# Fitting a nanobody to a Bacillaceae integrase

The starting design is a 119-residue nanobody that rests its three binding loops, CDR1 to CDR3, and part of its framework against a largely helical face of a Bacillaceae site-specific integrase. All structures and outcomes here are computed predictions, untested by experiment.

Target sequence: MISSKKYWQSTHETIPAQTKMILNEYLLSLKMENKAVATIIKYRWILEKFLSECTTPLEKLTSNDVRRWLDEFSARRKPKTVDLVLATLSSFFYFCLDEEYMETTVMKKRWKPKIPQALPKYLDEFEYVRVKRTAE

Starting nanobody: QVQLVESGGGLVQAGGSLRLSCTASGRTFDIFVIAWFRQAPGKEREFLATVQWESGSTYYMDSVKGRFTISRDKGKNTVYLQMDSLKPEDTAVYYCTAFLATPSDDEYWGQGTQVTVSS

The predicted pose of the binder on its target:
């Protein structure tokens, strides 16, 4: 057995054990779907940051909780990085819904940044002072 | 496109240290993380550690935590892997790789540098 190199496994010390178990189940699912090494490593890094900084239990997590974290995270970051984070969070929360770790979606479609032109949502490049779109 | 060049490999006695370097060129402003992997003959490529390009935040696999330190110097477009307390089991070709800040799966790999740890 040569699986000692589990880049799809988080050992992050500050994520609560139950949440880390769910995170690792998700990361394993990406590995089993043959997702690229790049995708899994980027998603793990983002999710470790999110779950260690937003400590609300998954079953109590709200859209407002996610929005607050996103606002702080994106303050000094490029739109393409914010888009990567949104893709990552959406994928993870969909997994949590599908596996019944969560009862409701906490992501809003209107949060997506525009690519390649200026963003129409509050995660825009002008430090959140761009016209928001309320529909996809 | 990002080009990566590793250096600093070589022969070292068990218990010794080496510092590897990975210098990036090209579209370096798009880099999200740089990672180190290694591959021993006949084995699968092993992930070791990452550094997030903008923040300097790091992550290590348990197998190297406490012995290896990853760091970056944005001014030199360079990432380092300081390897201490080397063991014969650390013998491998070491690769750095860059992952971009986009949803795409694009990966950029260096050619590798050989590290050999004698007992």
């Amino acid at each position: 057995m040569i699986s000692s190199k589990k880049y799809w496994q988080s050992t992050h010390e500050t994520i609560p054990a139950q949440t880390k178990m769910i995170l690792n189940e998700y990361l394993l699912s990406l590995k089993m779907e043959n997702k690229a090494v790049a995708t899994i490593i980027k998603y793990r890094w983002i999710l470790e940051k999110f779950l260690s900084e937003c400590t609300t239990p998954l079953e109590k997590l709200t859209s407002n909780d996610v929005r607050r974290w996103l606002d702080e995270f994106s303050a000094r970051r490029k739109p393409k990085t914010v888009d990567l984070v949104l893709a990552t969070l959406s994928s993870f929360f969909y997994f949590c819904l599908d596996e019944e770790y969560m009862e409701t979606t906490v992501m809003k479609k209107r949060w997506k940044p525009k690519i390649p032109q200026a963003l129409p949502k509050y995660l825009d490049e002008f430090e959140y002072v761009r016209v928001k779109r309320t529909a996809e | 496109q990002v080009q990566l060049v590793e250096s600093g490999g070589g022969l070292v006695q068990a218990g010794g240290s080496l510092r590897l370097s990975c210098t990036a060129s090209g579209r370096t402003f798009d880099i999200f993380v740089i990672a180190w992997f290694r591959q021993a003959p006949g084995k699968e490529r092993e992930f070791l550690a990452t550094v997030q390009w903008e923040s300097g935040s790091t992550y290590y696999m348990d197998s190297v935590k406490g012995r290896f330190t990853i760091s970056r110097d944005k001014g030199k477009n360079t990432v380092y892997l300081q390897m201490d307390s080397l063991k014969p089991e650390d013998t491998a070709v070491y690769y750095c790789t860059a992952f971009l800040a986009t949803p795409s799966d694009d990966e950029y790999w260096g050619q590798g540098t050989q590290v050999t740890v004698s007992s």

Residues are numbered sequentially along each chain, not by an antibody scheme. The binder's Phe32 nestles among target Lys42, Trp45, Ile46, Thr81 and Leu84, and its Asp30 pairs with target Lys80. Framework residues Phe37 and Phe47 cover target Ile41, while the CDR3 backbone hydrogen-bonds to target Lys42. Each design is compared with the parent sequence, the best one so far.

## Leucine in place of Val33, aspartate in place of Glu54

What follows from lengthening a CDR1 side chain and shortening one in CDR2? Predicted affinity increases, and both mutations are kept. Val33 only grazes target Ile41, whereas leucine lies against Ile41, Lys42 and Trp45. Asp54 brushes target Lys78 and Thr81, where glutamate has no lasting contact. Added hydrophobic burial may outweigh a lost hydrogen bond from binder Tyr59 to target Thr11, though either mutation could be responsible.

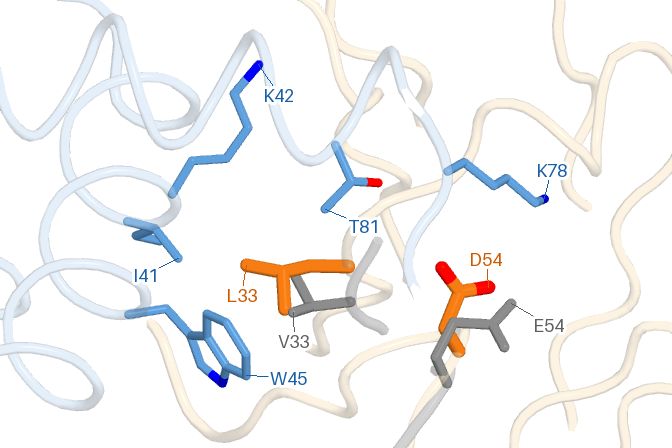
Leu33 and Asp54 with target Ile41, Lys42, Trp45 and Lys78; old side chains are gray, new ones orange and target residues blue. Throughout, dashed lines are the polar contacts of just the one model drawn; a bond that most other predictions lack is treated as absent in the text.

## Methionine in place of Ser57, arginine in place of Leu100

How do longer side chains fare in CDR2 and CDR3? They underperform in silico and are dropped. Methionine leans more fully on target Trp45 than serine does, and position 100 keeps its backbone bond to target Lys42, so the contacts do not explain the loss.

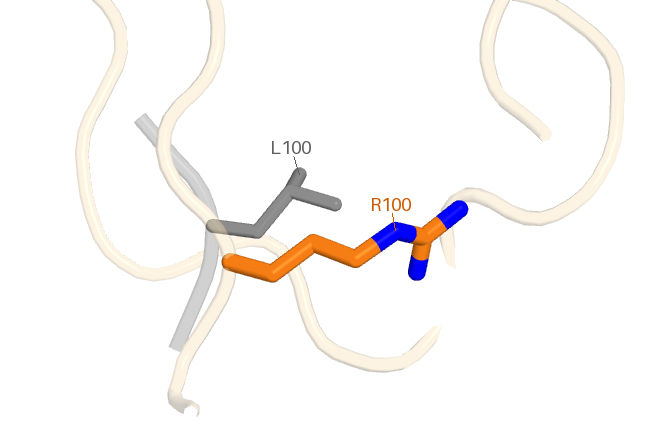
Arginine in place of Leu100, with no target residue near enough to draw.

## Tyrosine in place of Phe32, leucine in place of Asp106

What if CDR1 gains a hydroxyl and CDR3 loses a charge? Predicted affinity decreases sharply, and the binder cannot be placed reliably. Asp106 only skims target Ala38, so suspicion falls on position 32, whose largely nonpolar surroundings may not accommodate a hydroxyl.

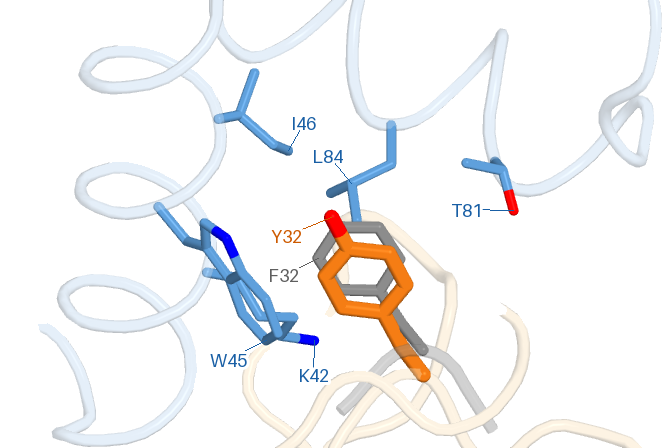
Tyrosine in place of Phe32, among target Lys42, Trp45, Ile46, Thr81 and Leu84.

## Threonines in place of Asp54 and Ser55

How does CDR2 take two branched, neutral residues? The calculation strongly disfavors them and finds no dependable binding position. In the parent sequence, Asp54 lies near target Lys78 and Ser55 near target Arg77. Lost charge or an altered loop shape could be the cause.

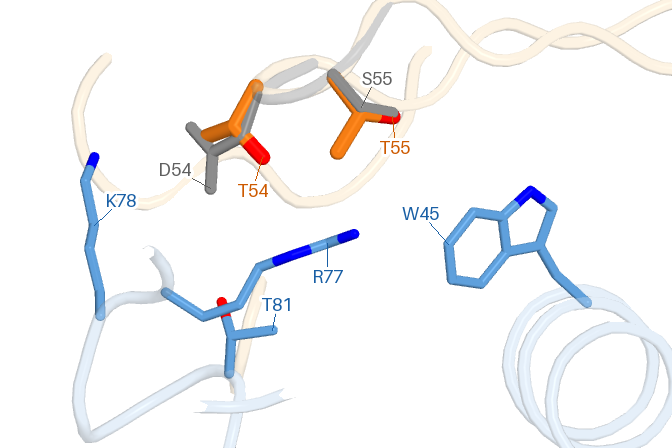
Thr54 and Thr55, laid onto the parent's pose, with target Trp45, Arg77, Lys78 and Thr81.

## Alanine in place of Asp54

And if only position 54 changes? This is expected to reduce affinity greatly, and the placement is again uncertain. Aspartate's contacts with target Lys78 and Thr81 are light, but both acids tried here support a pose and neither neutral residue does, suggesting that negative charge matters.

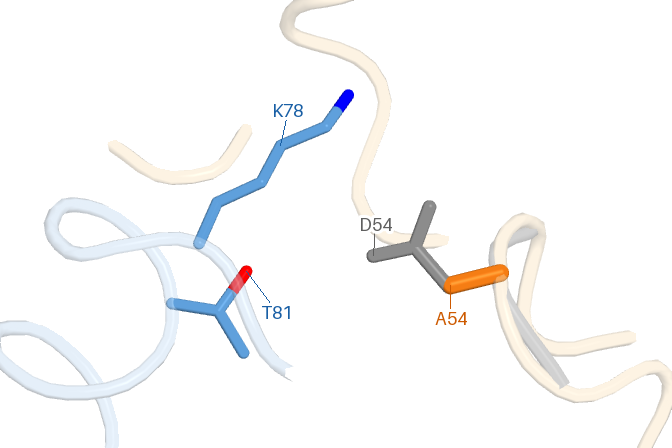
Alanine in place of Asp54, laid onto the parent's pose, with target Lys78 and Thr81.

## Glycine in place of Phe99

What happens when CDR3 gives up an aromatic ring? The modelled interface improves, and Gly99 joins the parent sequence. Phenylalanine presses against target Ala38, Ile41 and Lys42, while glycine hardly reaches Ala38.

Some contacts elsewhere go, including binder Leu33 with target Trp45. However, binder Pro103 now meets target Ala87, and binder Asp105 gains target Lys35 and a hydrogen bond to the Ala36 backbone. Glycine may let the loop settle more comfortably.

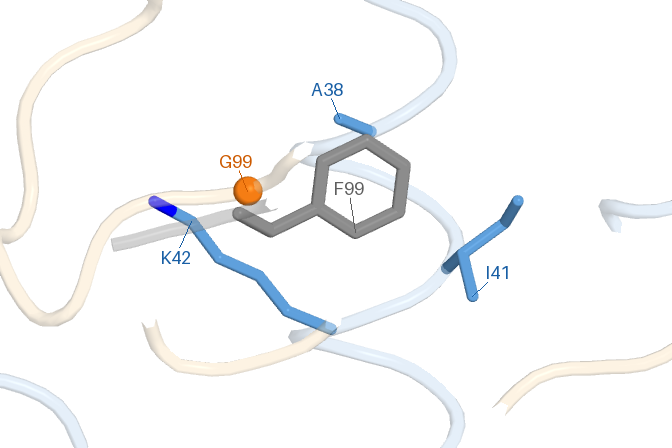
Glycine in place of Phe99, beside target Ala38, Ile41 and Lys42.

## Methionine in place of Asp106, phenylalanine in place of Glu107

What comes of making two CDR3 acids hydrophobic? The modelled interface deteriorates markedly, and the binder shifts. Phe107 touches target Ala36 and Ala38 but cannot reproduce glutamate's hydrogen bond to the Val37 backbone, a plausible cost. Met106 finds no stable partner, and binder Trp109 leaves target Val37.

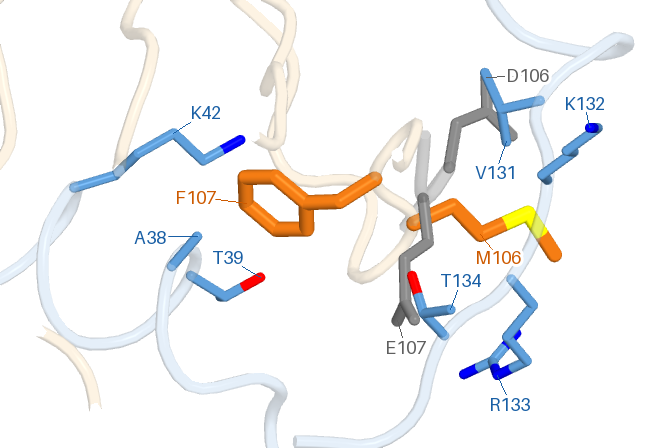
Met106 and Phe107 with target Ala38, Thr39, Lys42 and Val131 to Thr134, the old binder laid onto the new pose.

## Tyrosine in place of Asp30, tryptophan in place of Tyr59

What does extra aromatic surface do? Predicted affinity is essentially unchanged, so the parent sequence stays. Position 30 trades its salt bridge with target Lys80 for packing, and position 59 adds target Trp45 to its contact with Arg44. Gains and losses may cancel.

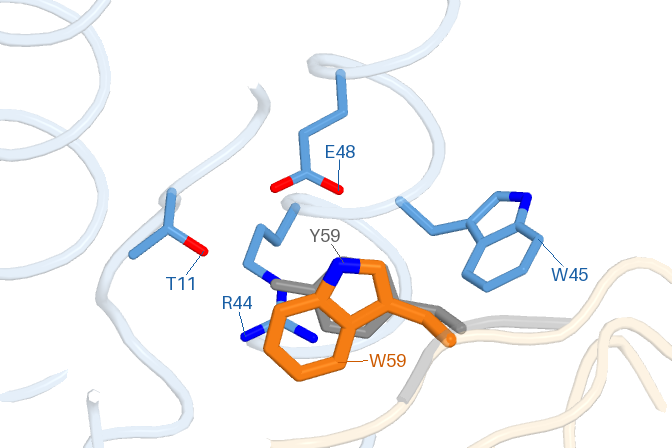
Tryptophan in place of Tyr59, with target Thr11, Arg44, Trp45 and Glu48.

## Asparagine in place of Thr50, tyrosine in place of Ala98

How do an amide in CDR2 and a ring in CDR3 fare? They underperform badly in silico, leaving the pose unresolved. In the parent sequence, Thr50 rests on target Ile41 and Ala98 just reaches target Ala38. Either polarity beside the isoleucine or crowding at position 98 might be responsible.

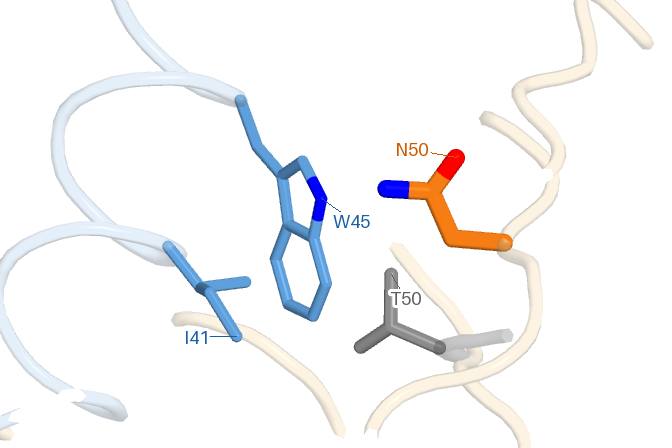
Asparagine in place of Thr50, near target Ile41 and Trp45.

## Glycine in place of Trp53

What happens when CDR2 gives up an aromatic ring? Predicted affinity decreases, and the binder docks differently. Neither residue holds a steady contact with the target, so tryptophan may act indirectly by supporting the loop's shape.

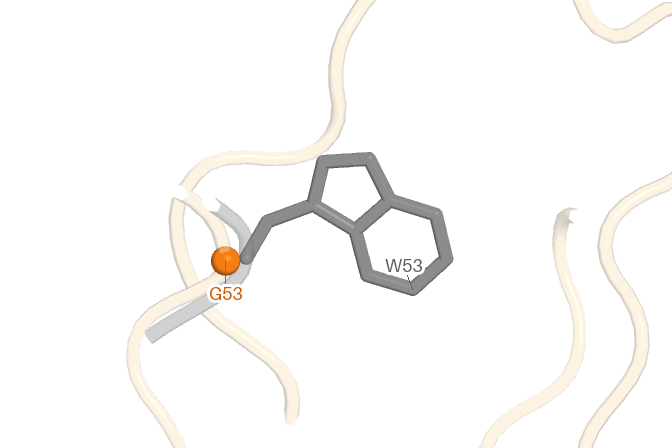
Glycine in place of Trp53, the old binder laid onto the new pose, with no target residue in range.

## Valine in place of Ala35, aspartate in place of Gly99

What if two small residues in CDR1 and CDR3 grow? The pair is strongly disfavored by the calculation. Asp99 forms a salt bridge with target Lys42, but the binder shifts and its Ser104 loses a backbone bond to that lysine. Binder positions 33 and 35 also lose target Ile41. The new ion pair apparently cannot repay these losses.

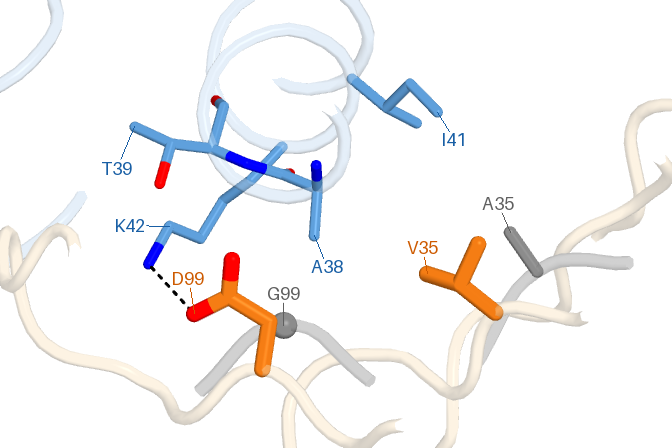
Val35 and Asp99 with target Ala38, Thr39, Ile41 and Lys42.

## Asparagine in place of Leu33, valine in place of Ser104

What if CDR1 becomes more polar and CDR3 less so? A large drop in affinity is predicted, with no trustworthy pose. Asparagine probably suits leucine's spot against target Ile41 and Lys42 poorly, and valine could distort the backbone through which Ser104 bonds to that lysine.

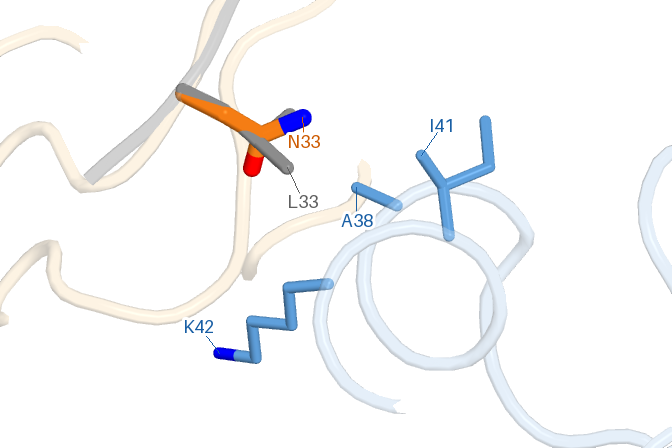
Asparagine in place of Leu33, laid onto the parent's pose, with target Ala38, Ile41 and Lys42.

## Glutamate in place of Ser57

How does another acid in CDR2 fare? It is expected to reduce affinity. Like serine, glutamate touches target Trp45, and it adds a hydrogen bond there and salt bridges to target Lys5 and Arg44. These come in a different pose, however, which puts it near target Glu48, where like charges may repel.

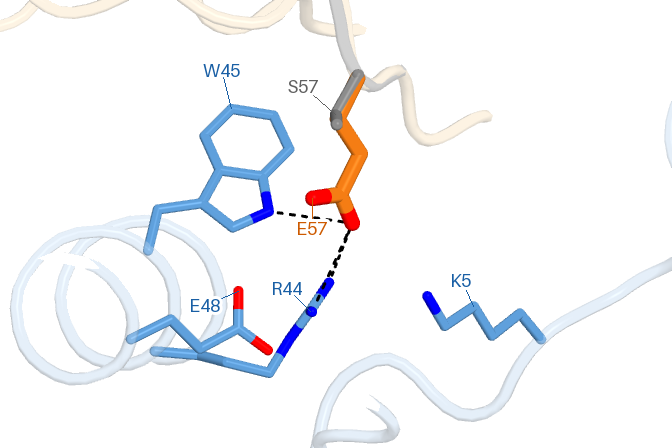
Glu57 with target Lys5, Arg44, Trp45 and Glu48, the old binder laid onto the new pose.

## Proline in place of Leu33, arginine in place of Ala98

What do a rigid CDR1 residue and a CDR3 charge bring? The modelled interface deteriorates severely. The binder adopts another pose, with position 33 touching target Trp45 instead of Ile41 and Lys42, and Arg98 lacking a steady partner. Proline's restricted backbone or arginine's bulk could be to blame.

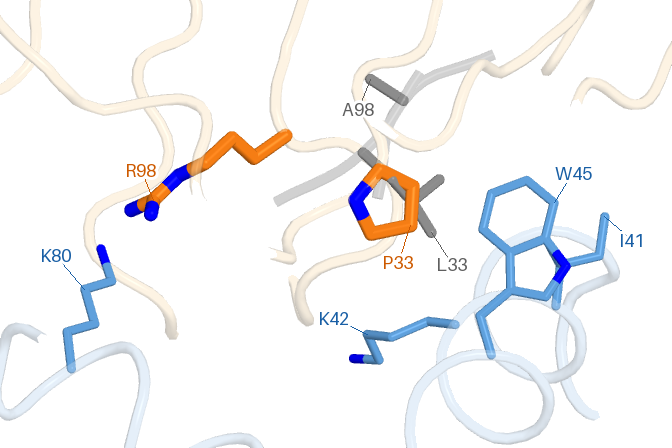
Pro33 and Arg98 with target Ile41, Lys42, Trp45 and Lys80.

## Serine in place of Phe29, glutamate in place of Ser57

What if Glu57 comes with a smaller CDR1 residue? Predicted affinity increases greatly, and both mutations are kept. Glu57 stays against target Trp45 but now forms salt bridges with target Lys49 and Arg77. Binder Leu33 regains target Trp45, and binder Ala101 regains target Lys80.

Position 29 merely brushes target Lys78 before and after. Yet Glu57 alone is disfavored in the same parent sequence, so Ser29 makes the difference, perhaps by letting the loops seat differently. Its effect without Glu57 is unknown.

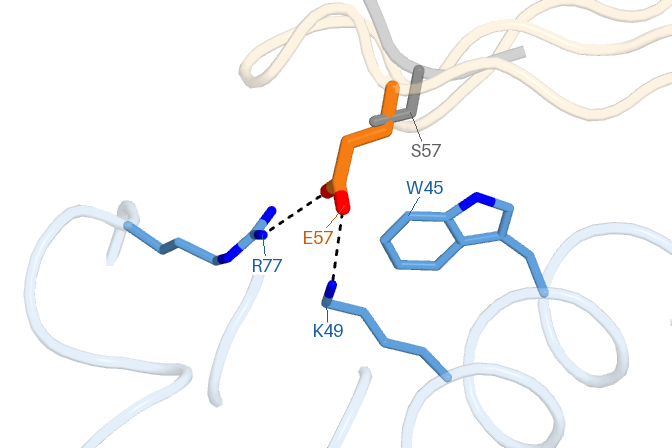
Glutamate in place of Ser57, with target Trp45, Lys49 and Arg77.

## Tryptophan in place of Thr50, lysine in place of Glu107

What follows from a large ring in CDR2 and a charge reversal in CDR3? The design roughly ties with the parent sequence in silico and is not kept. Trp50 covers target Ile41, Arg44 and Trp45, where threonine makes little contact, and binder Asp106 gains a salt bridge to target Lys42. In a possible offset, position 107 loses its bond to target Val37, and binder Glu57 loses target Trp45 and Arg77.

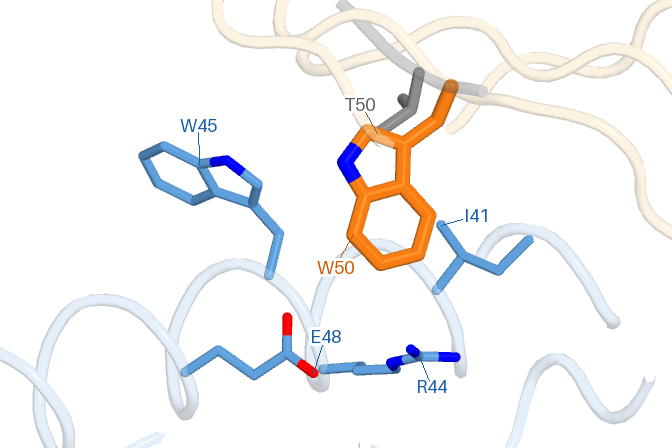
Tryptophan in place of Thr50, with target Ile41, Arg44, Trp45 and Glu48.

## The resulting design and what the target wants

The best design carries Ser29, Leu33, Asp54, Glu57 and Gly99. It far outperforms the start in silico, and its interface is predicted with confidence.

Final nanobody: QVQLVESGGGLVQAGGSLRLSCTASGRTSDIFLIAWFRQAPGKEREFLATVQWDSGETYYMDSVKGRFTISRDKGKNTVYLQMDSLKPEDTAVYYCTAGLATPSDDEYWGQGTQVTVSS

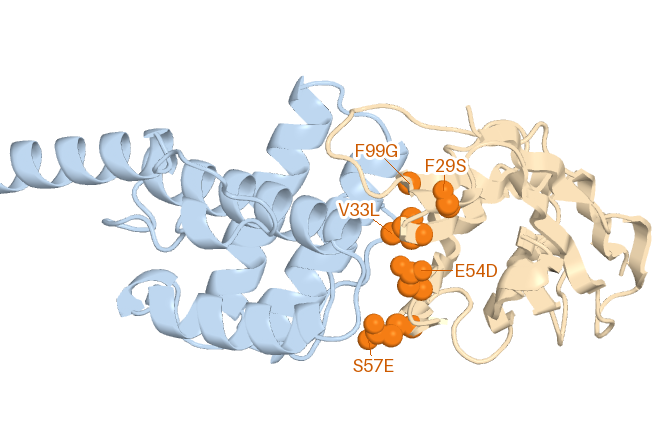
The final complex, target pale blue and binder pale orange, with mutated side chains as orange spheres.

The predictions favor a hydrophobic center, with binder Phe32, Leu33, Phe37 and Phe47 covering the target helix that bears Ile41, Lys42 and Trp45. Around it they favor acids facing basic target residues: Asp54 at Lys78, and Glu57, when accompanied by Ser29, at Lys49 and Arg77. Binder Asp30 pairs with target Lys80, although an aromatic residue there appears tolerable.

In CDR3, the calculations favor glycine at 99, backbone hydrogen bonds to target Lys42, and polar contacts from Asp105 and Glu107 to target Ala36, Val37 and Thr39. They disfavor neutral residues at binder position 54 and the removal of Trp53. Less certainly, because these mutations come in pairs, they disfavor tyrosine at 32, asparagine or proline at 33, bulk at 98, and hydrophobic residues at 106 and 107. New contacts seem to help most when the binder keeps its pose.